# Fitting a minibinder to a lytic transglycosylase domain

A surface that mixes greasy and polar side chains poses a double problem: a binder must cover the hydrocarbon closely without burying polar groups that then lack partners. The site here is such a surface, formed by helices and loops of a lytic transglycosylase domain-containing protein from Hyphomicrobiales. All the structures and binding outcomes below are predicted, not measured.

Target sequence: MYQAPEPIGAPAAAADDPETNDNHFDSWIQPDTPACGPSTATPAEITRLVVEAAQRHNVDAGFAVAVVTAESRLDRLRNSPKGARGPMQLMPATAERFGVTDICDPEQNIDGGVRYLRALTDEFRNPLLVAAAYNAGEGRVREHGGIPPFKETIGYVAEVLNIQMGLEGRGATASEPRDVADEQRSGPVRGVITSRERRQWVGGVMHF

Starting binder, a helical protein of 74 residues: KDKDKDKDNDKDNDKEQLKIVKKQLKNAEIVVEFEKKKTKDDPELLMEFVKIVLKQFLFSLTDTQLRVFKKALQ

In silico complex, binder last:
Amino acid sequence: MYQAPEPIGAPAAAADDPETNDNHFDSWIQPDTPACGPSTATPAEITRLVVEAAQRHNVDAGFAVAVVTAESRLDRLRNSPKGARGPMQLMPATAERFGVTDICDPEQNIDGGVRYLRALTDEFRNPLLVAAAYNAGEGRVREHGGIPPFKETIGYVAEVLNIQMGLEGRGATASEPRDVADEQRSGPVRGVITSRERRQWVGGVMHF
Amino acid sequence: KDKDKDKDNDKDNDKEQLKIVKKQLKNAEIVVEFEKKKTKDDPELLMEFVKIVLKQFLFSLTDTQLRVFKKALQ
């Protein structure tokens, strides 16, 4: 399987590695897949599409939401320099493997990405290895017999687990309890995933 | 009889399975060590992360591997 794209937050590796290739091809690294235009889906709709795809393909919904968040920030960052596209950052070869004809369409992209997660789960079972394979490619995980010793891949696995636990957004502001005397909020902001709808974990779609 | 030989082969297979289990545990340790750098001032968050990692490690084991792992803890 082709290598997973690099994390979006990190700059792409510089093309000054002389061992990859020489000359002209590195100077125009645009993939054949054109860049996607702006996302037409909100973060809530991306989350809903991921949860629905996870249910269809028997993948843990919280894990799938964590992956799409780590890959693209819910389709906010949908074009990588290495040619990964859309909410789940599919490479063109991965999109082809899973029958995705419009890699920029959020619903198709998400269905293909979740089907990829299903295939990785069938092979590796362990979500740590599934996340590692999604990031580094399943060939690398097979070759090393585990998580490859790549700082980017190890960090990606930790990030996915932290997002799944609902911890990523709380590190800066979780130090004090939030006691809101006004209970007059016009109803809770409805997330796509609720603790009642997730059979495997009590915490989840809502902030802790 | 060859029952002693069969028991020796079973012990050799258990040693190979335990080696595989130790590699899987190393994966968990790698991720926990990475996370410790980020959460060293919040041991409750780290403990929750460790619990999740350990759960996933144990889930990843086959029935044979789990048996061998439990036996090694005795």

In the starting model, the binder's first helix lays Ile30, Val31 and Phe34 across the target's Ile154, Gly155, Val157 and Ala158. Its Asn27 hydrogen-bonds to the target's Ile147 backbone, and its Glu35 to Asn162. From the second helix, Phe49, Ile52, Gln56 and Ser60 also meet the target.

Substitutions always refer to the binder. Each trial modifies the running best, which is initially the starting design.

## Trial 1: Gln24→Glu + Phe34→Met + Phe49→Ile

Under this variant, interaction with the target is predicted to be strongly disfavoured. In the running best, Phe34 covers the target's Ile154, Gly155 and Ala158, while Phe49 rests against Ala158, Leu161 and Asn162. The variant has no reliable placement, so its contacts are unknown. Methionine and isoleucine remain hydrophobic, which suggests that ring shape matters, although the new charge near the target's Asn126 may also contribute.

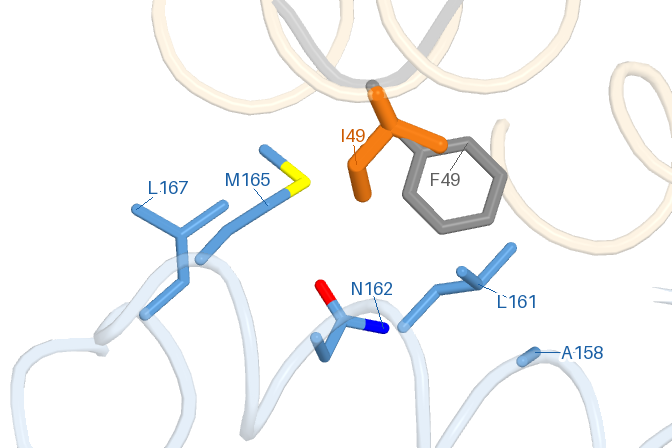
Phe49→Ile on the earlier pose, with the old side chain gray, the new one orange, and target residues including Ala158, Leu161 and Asn162 blue. Throughout, dashed lines are the polar contacts of just the one model drawn; only those that persist from model to model count as bonds in the text.

## Trial 2: Ala28→Lys + Glu48→Asn + Ser60→Ala

Following these substitutions, the target is expected to be bound far worse than by the running best. Ala28 and Glu48 only graze the target's Leu128 and Met165, respectively, and Ser60 lies against Asn126. No convincing complex emerges. A long, charged lysine beside a leucine is one plausible cause, and loss of the serine hydroxyl is another.

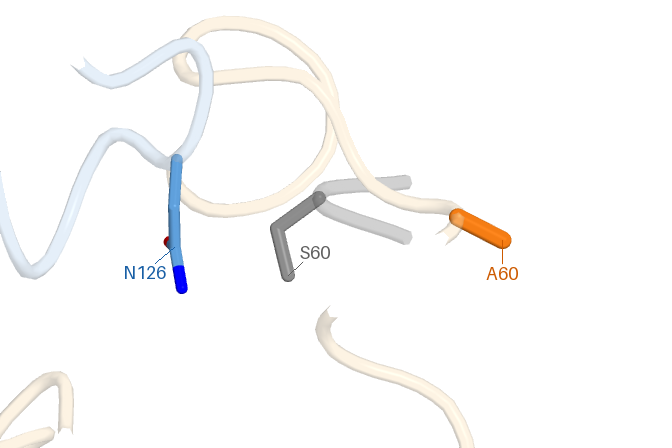
Ser60→Ala on the earlier pose, beside the target's Asn126.

## Trial 3: Phe34→Ser + Glu35→Arg + Phe49→Tyr

For this variant, the predicted strength of binding shrinks sharply, and no dependable pose remains. Serine is too small to cover the patch under Phe34. Arginine reverses the charge of the residue that hydrogen-bonds to the target's Asn162, and tyrosine brings a hydroxyl toward the largely greasy surface around Leu161. Any of these could be responsible.

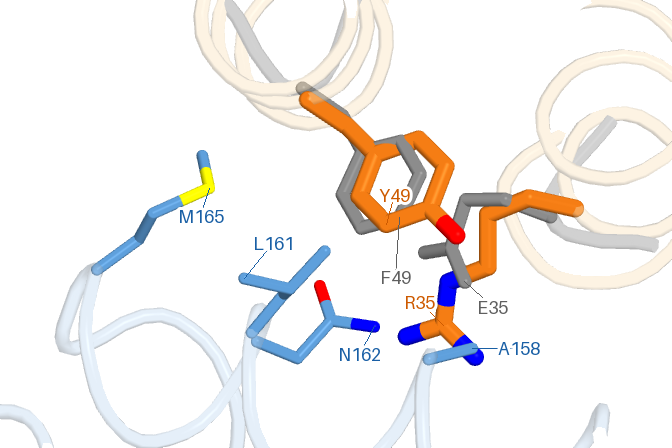
Phe49→Tyr and Glu35→Arg on the earlier pose, with the target's Ala158, Leu161, Asn162 and Met165.

## Trial 4: Ile30→Trp + Glu35→Leu + Phe49→Thr

Set against the running best, this variant is predicted to be much weaker, and its position on the target is uncertain. Tryptophan may be too bulky where Ile30 meets the target's Ile154. Leucine's side chain cannot hydrogen-bond to Asn162, and threonine offers much less surface than phenylalanine.

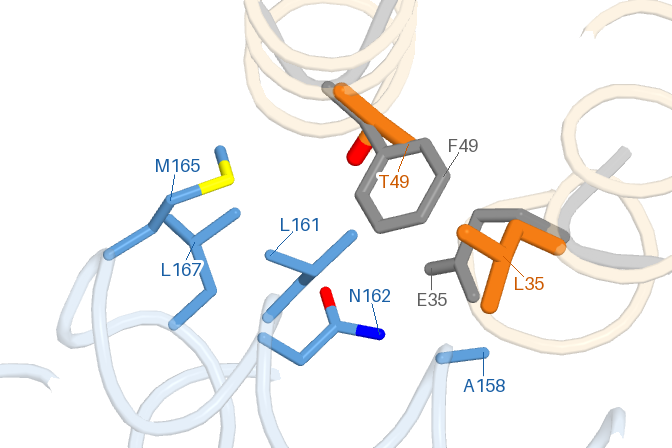
Phe49→Thr and Glu35→Leu on the earlier pose, near the target's Ala158, Leu161 and Asn162.

## Trial 5: Gln56→Phe + Phe57→Lys

With this pair, the modelled interaction is heavily disfavoured, and the binder finds no clear seat. Gln56 lies against the target's Pro127, where a rigid ring may fit less easily than a flexible amide. Phe57 makes no lasting target contact, but swapping it for a charged residue could disturb the binder's own fold.

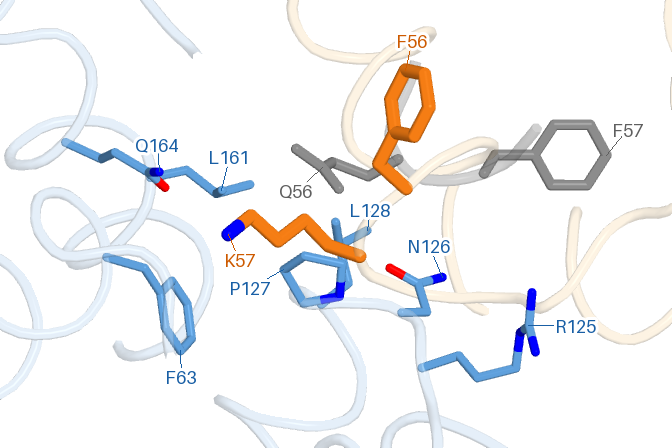
Gln56→Phe and Phe57→Lys on the earlier pose, with target residues including Asn126, Pro127 and Leu128.

## Trial 6: Glu29→Gln + Phe34→Arg

After these substitutions, the target is predicted to be bound much less well, with no trustworthy pose. Glu29 sits off the interface, so suspicion falls mainly on position 34. The target's Gly155 and Ala158 have little or no side chain, leaving a shallow surface that suits a flat ring. Arginine would bring a charge there, close to the target's similarly positive Lys151.

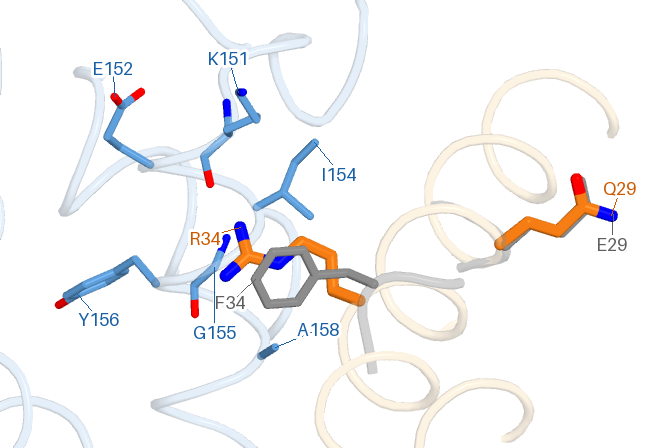
Phe34→Arg and Glu29→Gln on the earlier pose, with target residues including Lys151, Ile154, Gly155 and Ala158.

## Trial 7: Leu45→Ile + Phe57→Leu + Ser60→Asp

For this variant, computed binding strength shrinks, and the binder shifts on the target. Where Ser60 touches the target's Asn126, Asp60 also reaches Arg125 and hydrogen-bonds to the Asn126 backbone. Positions 45 and 57 stay off the interface. The contacts do not explain the decline, and they show that an extra hydrogen bond need not mean a better design.

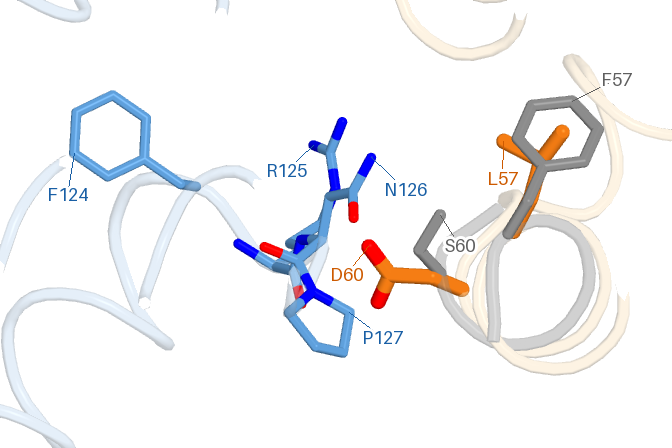
Ser60→Asp and Phe57→Leu near the target's Arg125 and Asn126, with the old binder laid onto the new pose.

## Trial 8: Phe49→Val + Phe59→Ile + Ser60→Asp

Compared with the running best, predicted binding is far weaker, and no pose can be trusted. Phe59 has no regular target contact, and Asp60 is compatible with a defined pose in trial 7. That points tentatively to valine, which is probably too short to span the target's Ala158, Leu161 and Asn162.

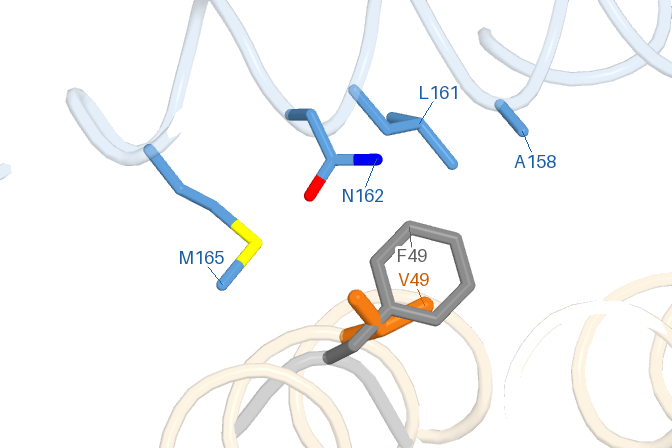
Phe49→Val on the earlier pose, facing the target's Ala158, Leu161, Asn162 and Met165.

## Trial 9: Phe34→Ser + Phe49→Trp + Lys55→Arg

Under this variant, interaction is expected to be strongly disfavoured, and the complex is poorly defined. Arginine keeps the charge of Lys55, which only brushes the target's Trp201. The larger changes are the missing ring at 34 and the bigger ring at 49. Because they come together, tryptophan cannot be judged alone.

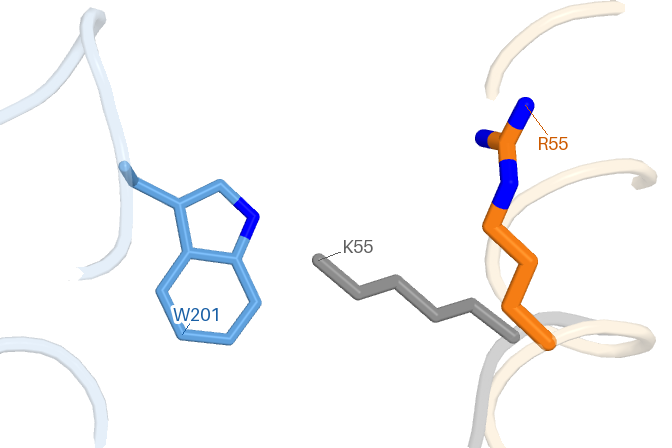
Lys55→Arg on the earlier pose, beside the target's Trp201.

## Trial 10: Phe34→Val + Glu35→Asp + Phe59→Met

Following these changes, the target is predicted to be bound far worse, with no settled arrangement. Valine is greasy but would cover less of the target's Ile154, Gly155 and Ala158. Aspartate keeps glutamate's charge but is one carbon shorter, so it may fall short of Asn162. Position 59 has no steady target contact to lose.

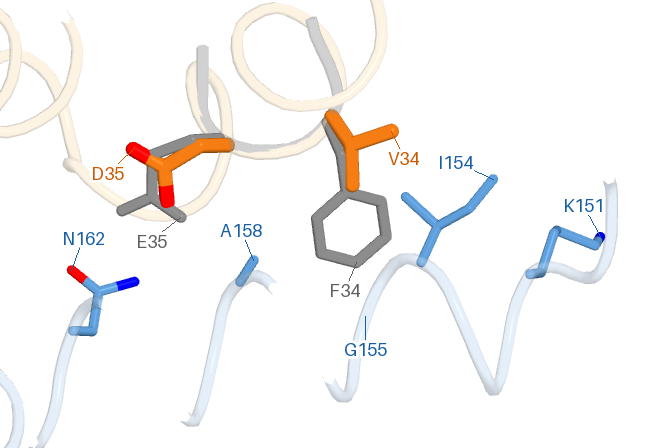
Phe34→Val and Glu35→Asp on the earlier pose, with target residues including Ile154, Ala158 and Asn162.

## Trial 11: Val32→Thr + Phe34→Asn

Here the modelled strength of binding falls steeply, and the binder cannot be placed reliably. Val32 is off the interface, and threonine resembles it in shape. The likelier cause is asparagine, a small polar group replacing the ring that covers the target's Ile154 and Ala158.

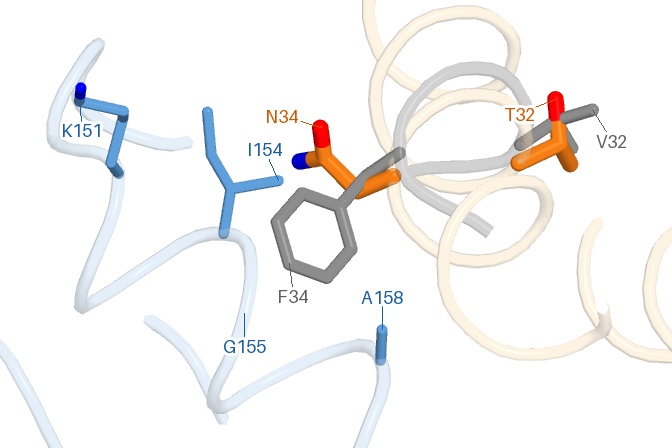
Phe34→Asn and Val32→Thr on the earlier pose, with the target's Lys151, Ile154, Gly155 and Ala158.

## Trial 12: Glu35→Gln + Phe69→Tyr

Against the running best, this variant is predicted to be stronger, and both substitutions are carried forward. Gln35 keeps the hydrogen bond to the target's Asn162 as the pose shifts. Glutamine has glutamate's reach, but is neutral and can both donate and accept hydrogen bonds, which may suit an amide partner. Position 69, in the third helix, stays off the target, though an indirect contribution cannot be excluded.

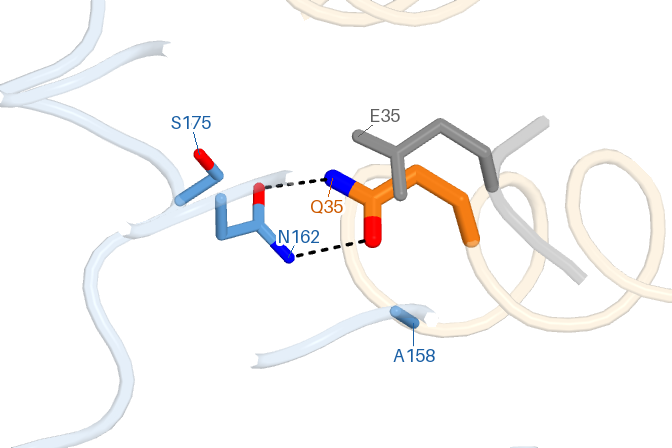
Glu35→Gln with the target's Ala158, Asn162 and Ser175.

## Trial 13: Ala28→Gly + Val53→His + Ser60→Asp

Under these substitutions, the predicted interaction is greatly disfavoured, and no credible pose results. Ala28 lightly touches the target's Leu128, and Val53 skims Leu128 and Leu161. Glycine may loosen the first helix, while histidine puts a larger, polar ring beside the leucines. Asp60, which replaces the serine next to Asn126, may add to the cost.

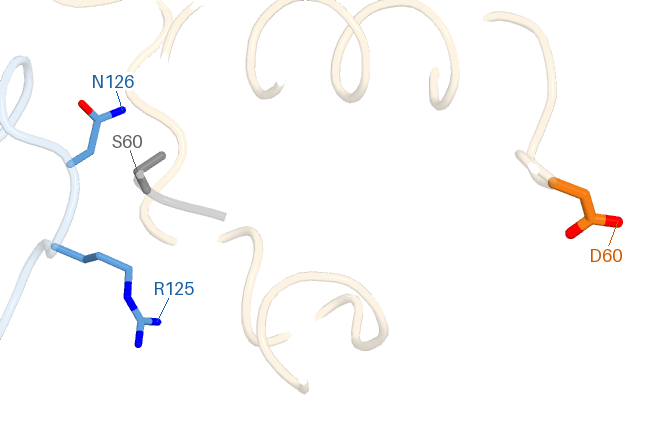
Ser60→Asp on the earlier pose, beside the target's Arg125 and Asn126.

## Trial 14: Glu29→Ile + Ile52→Phe + Leu54→Phe

Following these substitutions, the target is expected to be bound far better than by the running best, and all three are kept. Ile52 rests only on the target's Met165, whereas Phe52 extends across Leu161, Gln164, Met165 and Glu168. A broad ring can cover both the hydrophobic side chains and the carbon stems of their polar neighbours. The pose shifts, and the binder's Gln56 loses its close contact with Pro127.

Phe52 is the most direct explanation, but it is not tested alone. Ile29 and Phe54 make no steady target contact and could act through the binder's fold.

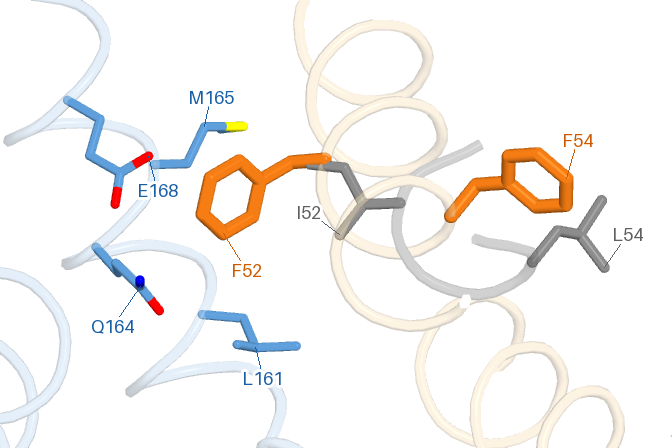
Ile52→Phe and Leu54→Phe, with the target's Leu161, Gln164, Met165 and Glu168.

## Trial 15: Gln24→Glu + Gln56→Ala

For this variant, predicted binding strength drops sharply, leaving no well-defined complex. In the running best, Gln24 now lies against the target's Asn126 and hydrogen-bonds to it. Glutamate adds a charge and cannot donate a hydrogen bond as the amide can. Alanine probably also gives up Gln56's light contacts with Pro127, Leu128, Leu161 and Gln164.

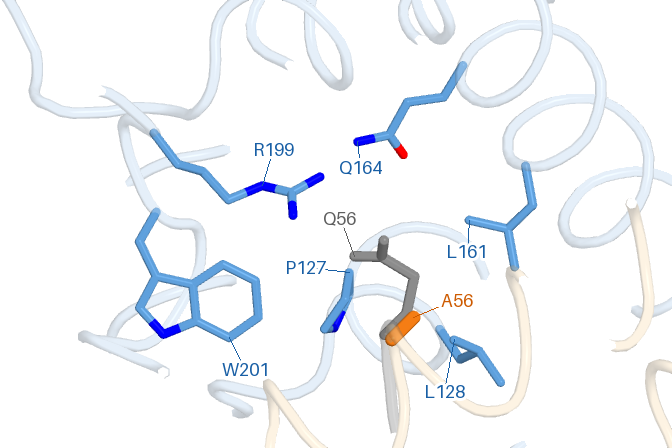
Gln56→Ala on the earlier pose, with target residues including Pro127, Leu128, Leu161 and Gln164.

## Trial 16: Leu58→Ile + Leu61→Tyr

Relative to the running best, computed binding is much weaker. Neither position 58, in the second helix, nor position 61, in the following loop, touches the target steadily before or after. Yet the pose shifts, and Gln24 loses both its hydrogen bond and its packing with the target's Asn126. The effect seems indirect, perhaps arising from how the binder's helices sit together.

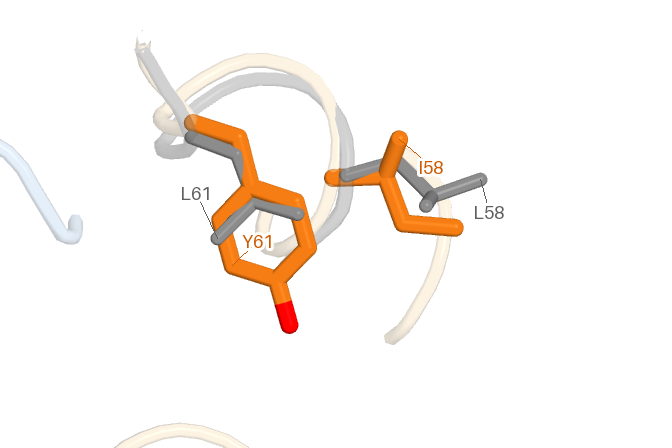
Leu58→Ile and Leu61→Tyr, with the old binder laid onto the new pose and no target residue near enough to draw.

## Trial 17: Ala28→Arg + Gln56→Leu

With this pair, interaction is predicted to be strongly disfavoured, and the binder's placement becomes unreliable. Arginine brings bulk and charge to where Ala28 just meets the target's Leu128. Leucine removes the amide of Gln56 near Pro127 and Gln164. Both original contacts are light, but that need not mean the positions are free to vary.

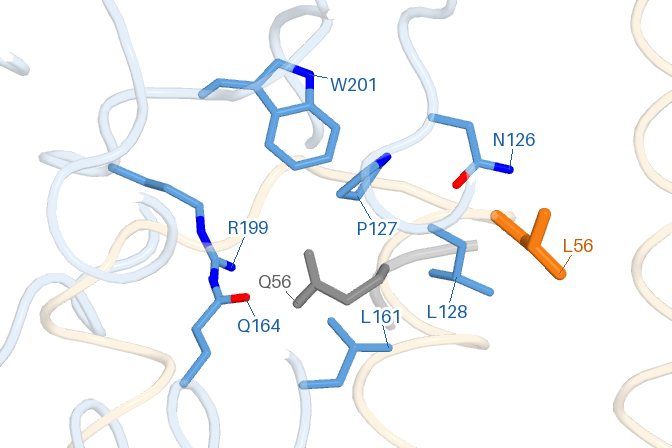
Gln56→Leu on the earlier pose, with target residues including Pro127, Leu128, Leu161 and Gln164.

## The resulting design

The best design overall comes from trial 14 and carries Glu29→Ile + Glu35→Gln + Ile52→Phe + Leu54→Phe + Phe69→Tyr. It is predicted to bind far better than the start, with a confidently modelled interface.

Final sequence: KDKDKDKDNDKDNDKEQLKIVKKQLKNAIIVVEFQKKKTKDDPELLMEFVKFVFKQFLFSLTDTQLRVYKKALQ

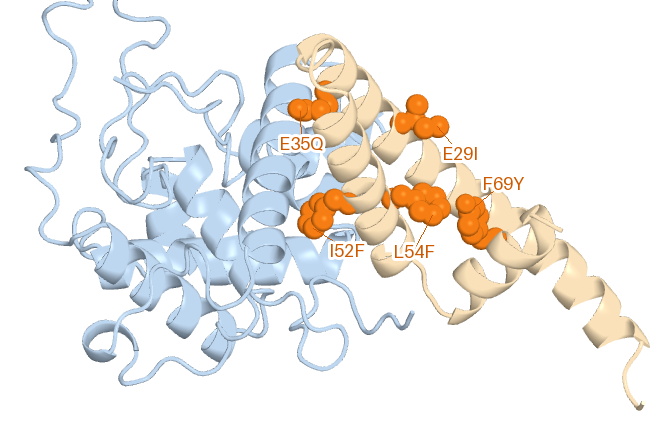
The whole final complex, with the target pale blue, the binder pale orange and side chains that differ from the start as orange spheres.

## What this target wants from a binder

The predictions favour broad hydrophobic coverage of the target helix running from Ile154 to Glu168. The binder's Phe34 covers Ile154, Gly155 and Ala158; Phe49 covers Ala158, Leu161, Asn162 and Met165; and Phe52 continues the cover to Gln164 and Glu168. Branched aliphatic side chains fill in alongside, with Ile30 on Ile154 and Val31 on Leu128, Val157 and Ala158.

Around this core, the favoured design uses neutral polar groups. Its Gln24 hydrogen-bonds to the target's Asn126, Asn27 to the Ile147 backbone and Gln35 to Asn162, while Ser60 rests against Asn126.

The predictions argue against replacing Phe34 or Phe49, even with other hydrophobic residues, and against acidic side chains at 24 or 60. Every variant that alters Ala28 or Gln56 also fares poorly, and positions off the interface, such as 58 and 61, deserve care. Since every trial combines substitutions, these preferences are inferences from patterns rather than isolated effects.